The starting design was an antibody Fv against an ABM domain-containing protein from Bacillota, modelled with loops from both chains gathered around a largely helical patch of the target. Nothing here was measured, and every structure and outcome is a computed prediction.

Target sequence: MAIRKEKFTMIKVAAQNNIKADKIDEFIAIAKNLVAETRKYDAGCVRYELLQDVKNPQLLTMLEEWDDQEALNNHLLSQHFKDAMATFAGYLEKPGEINLYKTLA

Starting design: VH: EVQLVQSGAEVKKPGASVKVSCKASGYTFTDYIIHWVRQAPGQGLEWIGGILPQRGGTIYRRKFQGRVTMTADTSTSTVYMELSSLRSEDTAVYYCARLTGIPLGYWGQGTLVTVSS VL: DVQVTQSPSSLSASVGDRVTITCRSSQSPQNPYNINGVSWYLHKPGKAPQLLIYESSNRASGVPDRFSGSGSGTDFTLTISSLQPEDFATYYCMQYDIADTTFGQGTKVEIK

A model of the two together, with the target as the first chain:
């Protein structure tokens, strides 16, 4: 059976994290490695950017774009993602906020 | 076209191990999770776990942790599932598949594993 | 672990009948990266399962119009609008959640 992939299955993600003030530099270093590994190895990764809020340096967001849910699911099982998440757990002031979006315009 | 071709049927005694292979073709092997699902006689489908061949990890249903090991050989585009300490209730048809919530429907032909004294 | 329960476990119907199968999960996917929804599979003895519906309501390529899916959250439905002779099979829903992917127990559809 052949399954045709629709181009409108792209998923955008905003993963927001509130980082402990004394852990910001450590978080950024680990997150930069996650960005590099993700861009290098994760098929279907269209965008993967680390953003810092211009007014609140403790608010850091990973802005992501994936070809489809399968590409995103593969990323979540990667060792580089798992390792980063394990380290980040100690850096957060509160649980991160993950929002998924489809593009309307 | 995507194909998943599995190794042949196995007969095992309780306490032994079985290793089932699944050779993939028609896509970039390292980019997609291969899942394993089984069906015991008279029972429904049961998800066992999955493996992402490239640098990814494995994920196993809790029931099977400690008894199942999944590996991949990128040079032959083949994944393996090894189930140890076999019991009679492990008698089942074992399938490899590419399945997620996105339109995937590629399944291997199934491998019958029979565990009997 | 997530529990996924289908109803009914079996049914008998005639060609031309409308068949409805429900799928209920004990909780929505816990991974915040996961889209809610289920897939539906048709399975005949001696054959590999066949994908019918993905993401709750999208028909897989080549699947006839008589198959439709609906639902959200933890409650989902597969409908066969006019049962055909080739539709004798066991139907499974599956909730995907990376670490906790779960099939329902199946619904056997038999002809009267």
């Amino acid at each position: 059976m052949a399954i045709r992939k629709e181009k409108f299955t792209m998923i955008k993600v905003a993963a927001q994290n509130n980082i402990k003030a004394d852990k910001i530099d450590e978080f950024i270093a680990i997150a930069k490695n996650l960005v590099a590994e993700t861009r290098k190895y994760d098929a279907g990764c269209v965008r993967y950017e680390l953003l810092q809020d211009v007014k609140n340096p403790q608010l850091l967001t990973m802005l992501e774009e994936w070809d489809d849910q399968e590409a995103l699911n593969n990323h979540l099982l990667s060792q580089h993602f798992k390792d980063a998440m394990a380290t980040f757990a100690g850096y957060l002031e509160k649980p991160g906020e993950i929002n998924l979006y489809k593009t309307l315009a | 076209e995507v194909q998943l071709v599995q190794s042949g049927a196995e007969v095992k005694k309780p306490g032994a191990s079985v290793k089932v292979s699944c050779k993939a073709s028609g896509y970039t092997f390292t980019d997609y999770i291969i899942h394993w699902v089984r069906q015991a006689p008279g029972q429904g489908l049961e998800w066992i776990g999955g493996i992402l061949p490239q640098r990814g990890g494995t994920i196993y249903r809790r029931k099977f942790q400690g008894r199942v090991t999944m590996t991949a050989d990128t040079s032959t585009s083949t994944v393996y599932m090894e189930l140890s300490s076999l019991r009679s209730e492990d008698t089942a048809v074992y399938y490899c598949a590419r399945l997620t919530g996105i339109p995937l429907g590629y399944w291997g032909q199934g491998t019958l594993v029979t565990v009997s004294s | 672990d997530v529990q996924v329960t289908q109803s009914p476990s079996s049914l008998s119907a005639s060609v031309g009948d409308r068949v409805t199968i429900t799928c209920r999960s004990s909780q929505s996917p816990q991974n915040p990266y996961n889209i809610n929804g289920v897939s539906w599979y048709l399975h005949k003895p001696g054959k590999a399962p066949q994908l019918l519906i993905y993401e709750s309501s999208n028909r897989a390529s080549g699947v006839p119009d008589r198959f439709s899916g609906s639902g959200s959250g933890t409650d989902f439905t597969l409908t066969i609008s006019s049962l055909q002779p080739e539709d004798f099979a066991t139907y499974y829903c599956m909730q995907y959640d990376i670490a906790d992917t779960t099939f329902g127990q199946g619904t056997k559809v038999e002809i009267k």

Residues are numbered sequentially along each chain, not by an antibody scheme. Heavy-chain I33 and L52 and light-chain Y96 and I98 covered the target surface formed by N73, N74, L76 and L77. Heavy-chain R55 and R98 made salt bridges with target E37 and E70 respectively, and light-chain Y33 lay among hydrophobic side chains between helix and strand. Each step below was built on the best design up to that point, called the reference, and compared with it.

Step 1 made heavy-chain I33Y in CDR-H1, where the isoleucine rested against target N74 and L77. The mutation was predicted to diminish binding and was dropped. The variant could not be placed reliably on the target, so its contacts were unknown, but a long aromatic side chain may have been too bulky so close to the helix.

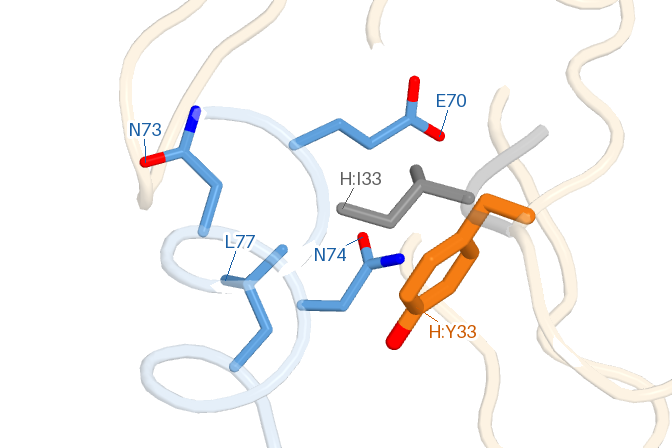
Heavy-chain I33Y is shown near target E70, N73, N74 and L77, with the old side chain gray, the new one orange and target residues blue. These views use one predicted model apiece and draw its polar contacts as dashes; some don't hold up in repeat predictions, and the text doesn't count them.

Step 2 tried heavy-chain D31N in the same loop. The aspartate touched target A43 and shared a backbone hydrogen bond with target N74. Predicted binding diminished, and no dependable pose emerged. Asparagine has nearly the same shape, which suggests that the lost charge or the altered hydrogen-bonding pattern mattered. The aspartate stayed.

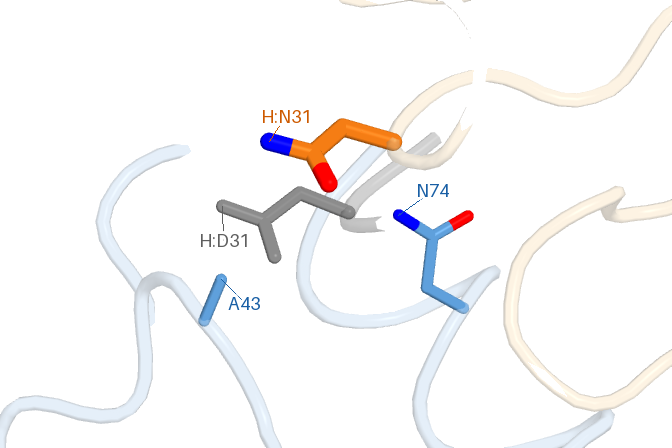
Heavy-chain D31N is shown with target A43 and N74.

In step 3, heavy-chain Y106L changed a CDR-H3 residue that had no persistent contact with the target. Predicted binding was essentially unchanged, and the reference kept its tyrosine. Leucine found no lasting contact either, as one might expect for a position outside the interface in this pose.

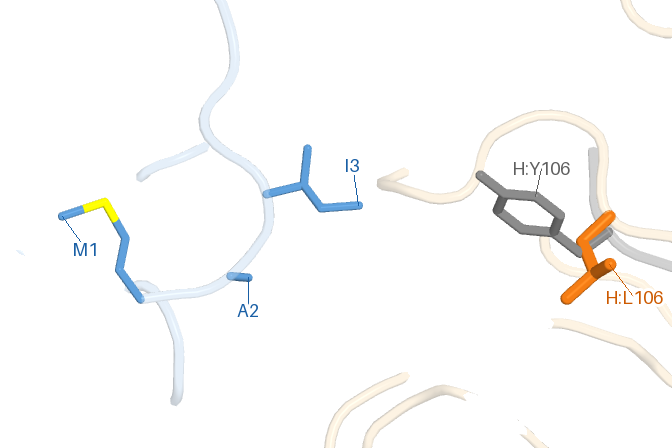
Heavy-chain Y106L is shown with target M1, A2 and I3.

Step 4, heavy-chain R98L, replaced the CDR-H3 arginine that paired with target E70. It was predicted to diminish binding and was not kept. The model gave no trustworthy complex, but leucine cannot complement a carboxylate, so losing the salt bridge was a likely cause.

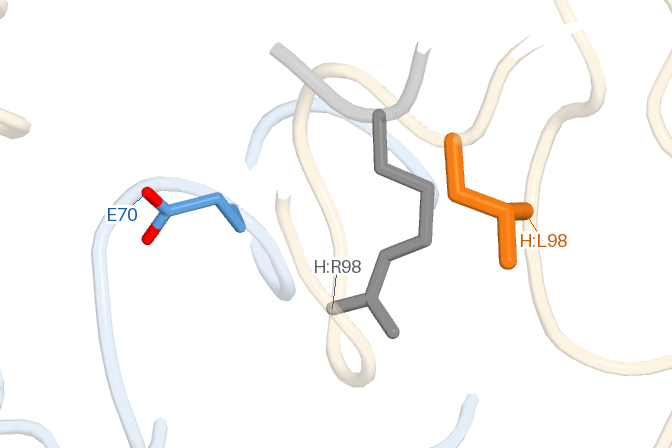
Heavy-chain R98L is shown beside target E70.

Step 5 combined heavy-chain I33L and Y106R with light-chain I98N. Heavy-chain I33 had contacted target N74 and L77, heavy-chain Y106 had no regular partner, and light-chain I98 in CDR-L3 had covered target N73, L76 and L77. Together the mutations diminished predicted binding, and all were discarded. The pose was uncertain. Reshaping one hydrophobic contact and making another polar could have loosened the fit, though the effects could not be separated.

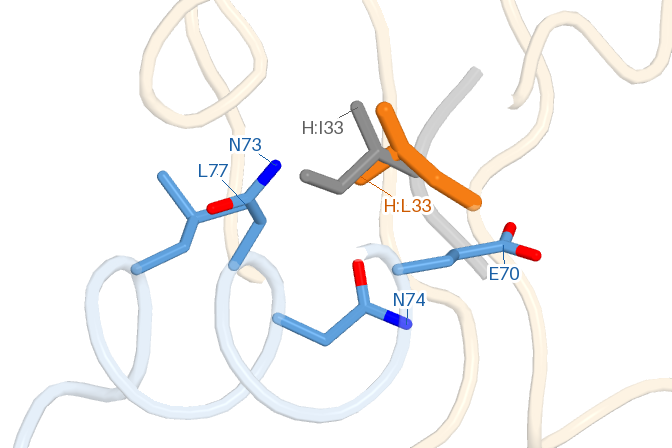
Heavy-chain I33L is shown with target E70, N73, N74 and L77.

Step 6 combined heavy-chain G57D and G105A with light-chain I35P. Heavy-chain G57 in CDR-H2 had only grazed target L77 and K82, and heavy-chain G105 in CDR-H3 had no stable contact. Light-chain I35 in CDR-L1 had lain against target I11 and Q69, with a backbone hydrogen bond to the latter. The combination was predicted to boost binding and became the reference.

The new aspartate lay along target L77, S78 and Q79 and hydrogen-bonded to the Q79 backbone. The alanine remained out of steady contact, and the proline kept only the packing against target Q69. Elsewhere, heavy-chain I33 gained a backbone hydrogen bond with target N74, heavy-chain Q54 settled against target Y41, and heavy-chain R55 hydrogen-bonded to target H80. A carboxylate is a good partner for an exposed backbone NH, so the aspartate was a plausible contributor, but none of these mutations was tested alone.

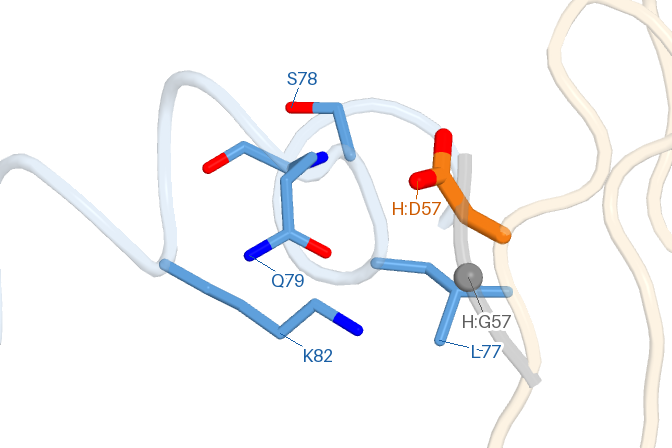
Heavy-chain G57D is shown with target L77, S78, Q79 and K82.

Step 7 brought together heavy-chain Q54V and D57M and light-chain Y33A. The glutamine had touched target Y41 and bonded to its backbone, while the aspartate held the contacts just described. The tyrosine, in CDR-L1, had nestled among target V13, L72, L76, F81 and I98, with a backbone hydrogen bond to target Q69. Predicted binding diminished sharply, and the reference stood. No reliable pose was found. Removing polar side chains and a well-packed ring at once probably cost both hydrogen bonds and hydrophobic contact.

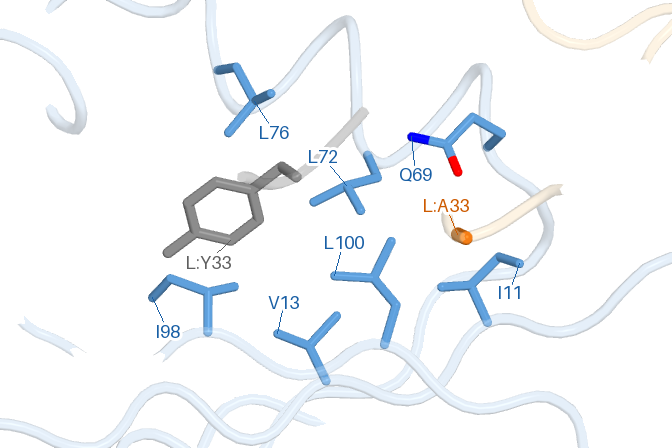
Light-chain Y33A, laid onto the earlier design's pose, is shown with target I11, V13, Q69, L72, L76, I98 and L100.

Step 8 made heavy-chain R55M in CDR-H2. The arginine had formed a salt bridge with target E37, leaned on target Y41 and hydrogen-bonded to target H80. This mutation was predicted to diminish binding and was set aside. Methionine kept the contact with target Y41 but neither polar interaction, and the bond between heavy-chain I33 and target N74 also went. Apparently a long nonpolar side chain could do only part of the arginine's job.

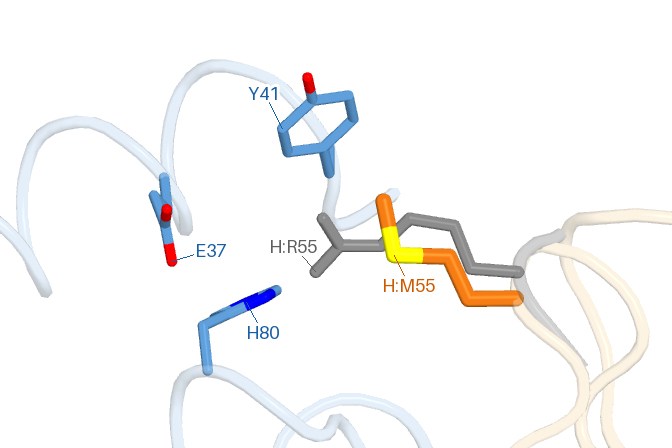
Heavy-chain R55M is shown with target E37, Y41 and H80.

Step 9 introduced light-chain P32W in CDR-L1, where proline sat against the target's strand residue I98. Modelled binding diminished, so proline was retained. Despite its size, tryptophan merely brushed target L100. Heavy-chain I33 also lost its bond to target N74, and heavy-chain D57 its packing against target Q79. The large ring may have fitted poorly, or the loop may have needed proline's rigidity.

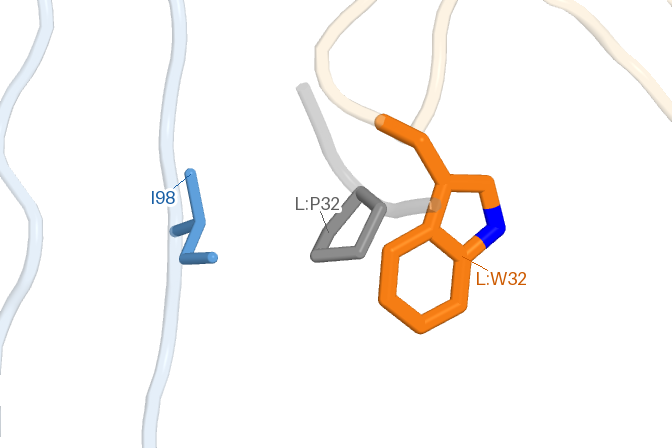
Light-chain P32W is shown beside target I98.

Step 10 was light-chain Y33N alone, changing the tyrosine that sat among target V13, L72, L76, F81 and I98. It was predicted to diminish binding greatly and was rejected. The variant had no well-defined placement. A short polar amide would be a poor substitute for a ring in that hydrophobic hollow, and the result suggested that losing this tyrosine could also have contributed to step 7.

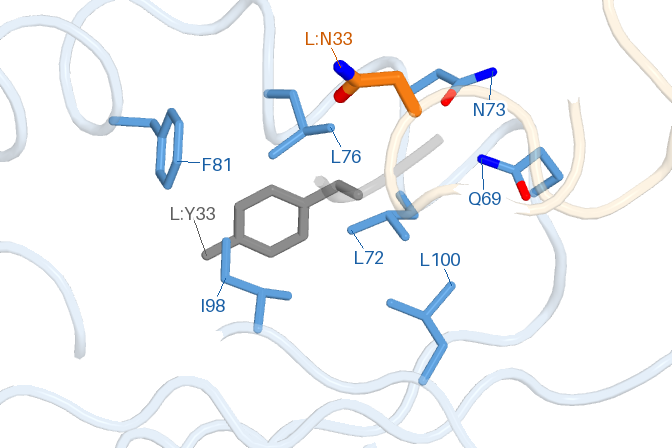
Light-chain Y33N is shown with target Q69, L72, N73, L76, F81, I98 and L100.

In step 11, light-chain I98Q replaced an isoleucine that now touched target L76 and L77. Predicted binding diminished, leaving the reference as it was. Glutamine made no lasting contact, and the bond between heavy-chain I33 and target N74 disappeared. The target's leucines seemed to prefer a nonpolar neighbour, which was also consistent with the asparagine tried here in step 5.

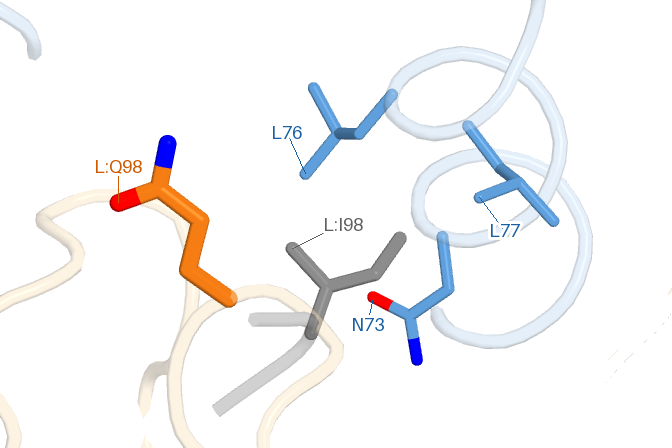
Light-chain I98Q is shown with target N73, L76 and L77.

Step 12 rewrote part of CDR-H3 with heavy-chain T100R, G101R and I102L. The threonine had lightly touched target E70, the glycine had skimmed target Q69 and E70, and the isoleucine had rested on target Q69. The set was predicted to diminish binding severely and was dropped. With no dependable pose, the cause stayed open. Arginines near a glutamate look attractive, but their bulk or the loss of glycine's flexibility may have outweighed any charge pairing.

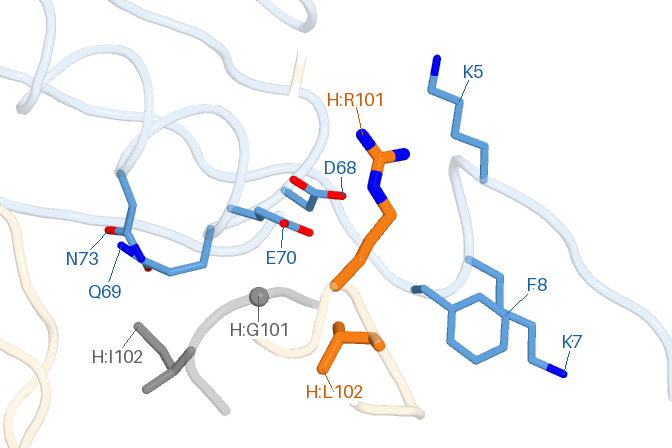
Heavy-chain G101R and I102L are shown with target K5, K7, F8, D68, Q69, E70 and N73.

Step 13 joined heavy-chain L52W and Q54Y with light-chain Y96N. The original residues had contacted target N74, Y41 and N73 respectively, and the glutamine had also bonded to the target Y41 backbone. Predicted binding was greatly diminished, and nothing was carried forward. The complex could not be modelled with confidence. Crowding from the larger CDR-H2 rings and lost packing in CDR-L3 were both possible causes.

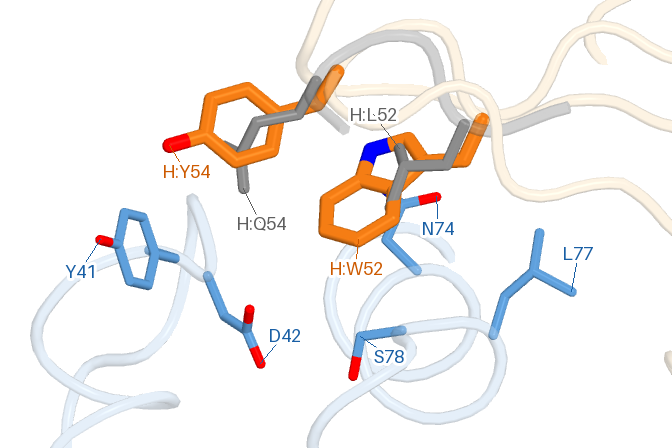
Heavy-chain L52W and Q54Y are shown with target Y41, D42, N74, L77 and S78.

Step 14 tried heavy-chain L99F with light-chain Y33G and Y54W. The CDR-H3 leucine had been in marginal contact with target E70, light-chain Y33 had occupied its hydrophobic hollow, and light-chain Y54 in the framework had no steady partner. These mutations were predicted to diminish binding steeply and were discarded. No clear pose emerged. Given step 10, removing the light-chain Y33 side chain was a likely factor, although the other mutations may have added to the loss.

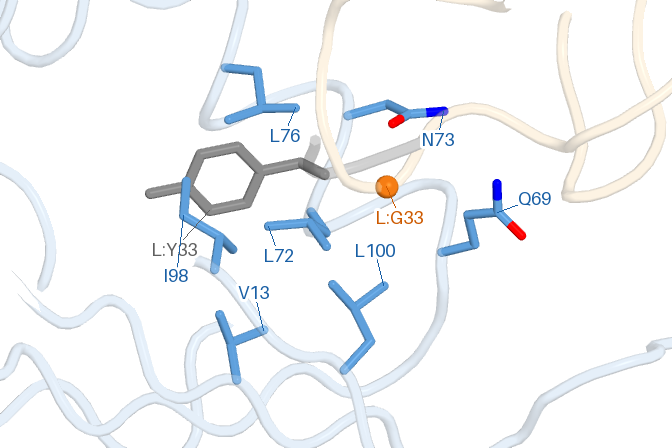
Light-chain Y33G is shown with target V13, Q69, L72, N73, L76, I98 and L100.

Step 15 made light-chain N34L in CDR-L1, where asparagine had hydrogen-bonded to target N73. The mutation was predicted to boost binding and entered the reference. Leucine gave up that bond and lay against target L76, while the bond between heavy-chain I33 and target N74 was lost as well. Extending the hydrophobic contact beside light-chain Y33 was probably worth more than a polar interaction that water could also supply. The heavy-chain I33 bond thus looked dispensable, making its loss a weak explanation for steps 8, 9 and 11.

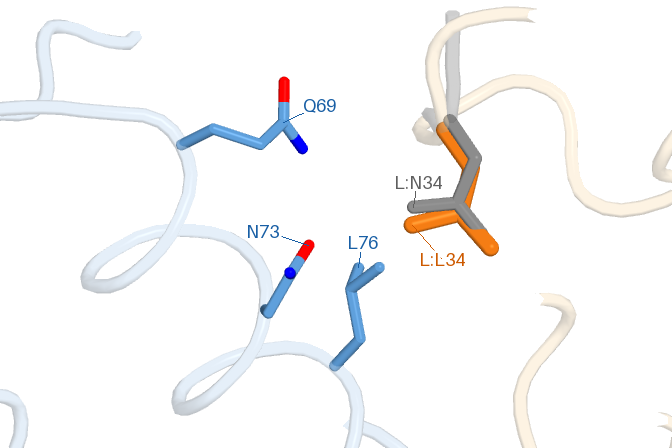
Light-chain N34L is shown with target Q69, N73 and L76.

Step 16 combined heavy-chain G50Y, D57R and T100Y. The CDR-H2 glycine had no consistent contact, the aspartate lay along target L77, S78 and Q79 with its bond to the Q79 backbone, and the threonine now pressed against target E70. Computed binding diminished by a wide margin, so the reference held. The variant's placement was unresolved. Arginine could not have accepted the aspartate's hydrogen bond, and the tyrosines may have lacked room.

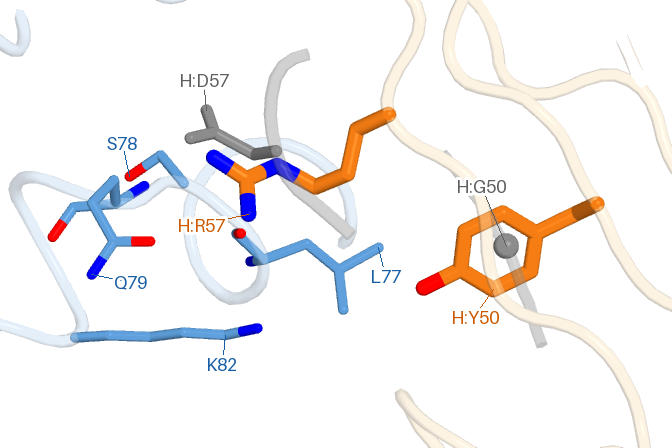
Heavy-chain D57R and G50Y are shown with target L77, S78, Q79 and K82.

Step 17 made heavy-chain I33L, L52F and R55S. The isoleucine had touched target N74 and L77, the leucine target N74, and the arginine target E37, Y41 and H80. The trio was predicted to diminish binding strongly and was not adopted. There was no reliable pose to inspect. Losing the arginine had already been costly in step 8, and reshaping the side chains around target N74 may have compounded that.

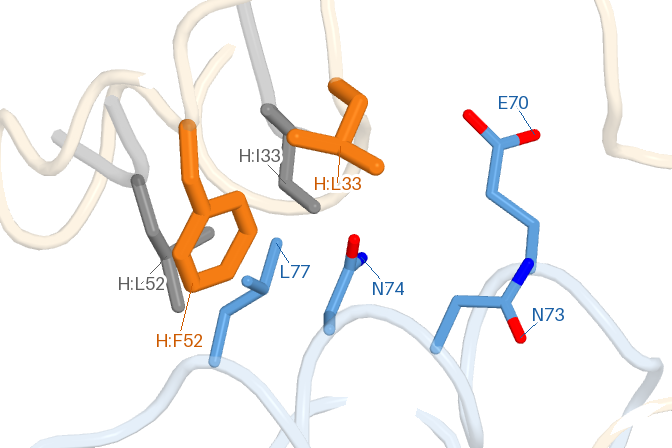
Heavy-chain I33L and L52F are shown with target E70, N73, N74 and L77.

Step 18 introduced heavy-chain P103S at a CDR-H3 proline with no sustained target contact. It was predicted to boost binding greatly and became the reference. Serine itself only grazed target I3, but the pose shifted. Heavy-chain I33 and L99 gained contact with target N73, and heavy-chain T100 reached target I3. In exchange, heavy-chain D31 left target A43, heavy-chain I33 left target N74, and heavy-chain Q54 lost its bond to the target Y41 backbone. The serine's own contact did not explain so large a gain. More likely, releasing proline's backbone constraint let the loop and the Fv settle differently.

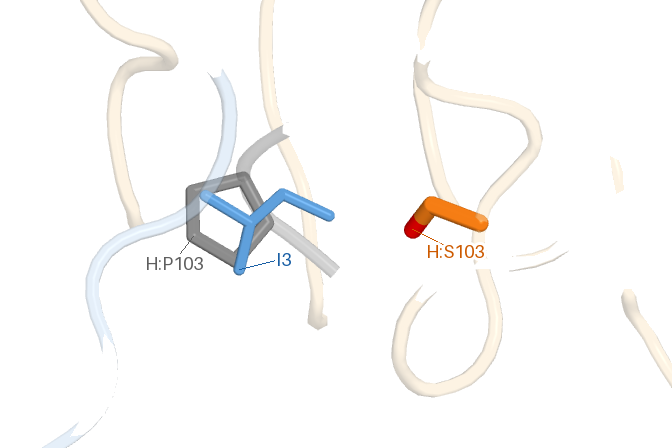
Heavy-chain P103S is shown near target I3, with the old binder laid onto the new pose.

That variant was the best design overall, with a confidently modelled interface and predicted binding far above that of the start. It carried heavy-chain G57D, P103S and G105A, together with light-chain N34L and I35P.

Final design: VH: EVQLVQSGAEVKKPGASVKVSCKASGYTFTDYIIHWVRQAPGQGLEWIGGILPQRGDTIYRRKFQGRVTMTADTSTSTVYMELSSLRSEDTAVYYCARLTGISLAYWGQGTLVTVSS VL: DVQVTQSPSSLSASVGDRVTITCRSSQSPQNPYLPNGVSWYLHKPGKAPQLLIYESSNRASGVPDRFSGSGSGTDFTLTISSLQPEDFATYYCMQYDIADTTFGQGTKVEIK

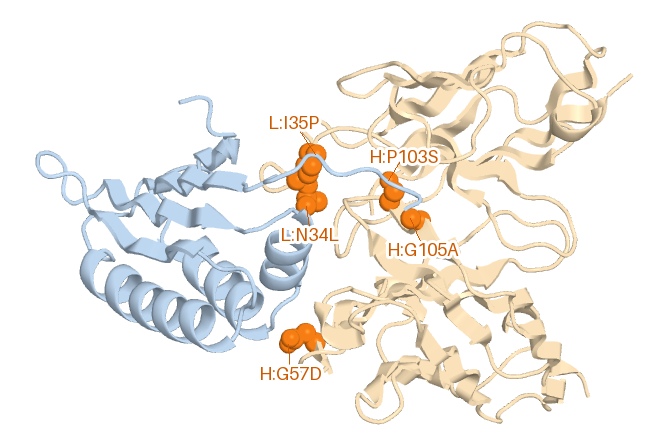
The whole final complex is shown with the target pale blue, the binder pale orange and the side chains that differ from the start as orange spheres.

Against this target, the predictions favored hydrophobic cover around target L76. That meant an aromatic ring at light-chain 33, also reaching target V13, F81 and I98, with aliphatic side chains at light-chain 34 and 98 and a compact proline at light-chain 32. On the heavy-chain side, they favored isoleucine at 33 against target N73 and L77, aspartate at 31 and, with less direct evidence, aspartate at 57 for the target Q79 backbone. Heavy-chain R55 and R98 both outranked nonpolar replacements, although their salt bridges were not among the final contacts.

The predictions also favored serine over proline at heavy-chain 103. In the resulting pose, heavy-chain G101 made backbone hydrogen bonds with target E70 and N73, while heavy-chain T100, A105 and Y106 and light-chain L51, Y54 and S61 gathered around target A2, I3 and R4. The changes to avoid were shrinking light-chain Y33, making light-chain I98 polar, and putting large rings at heavy-chain 33 or light-chain 32. Added bulk in CDR-H2 and CDR-H3 was disfavored too, though that evidence came only from combined mutations.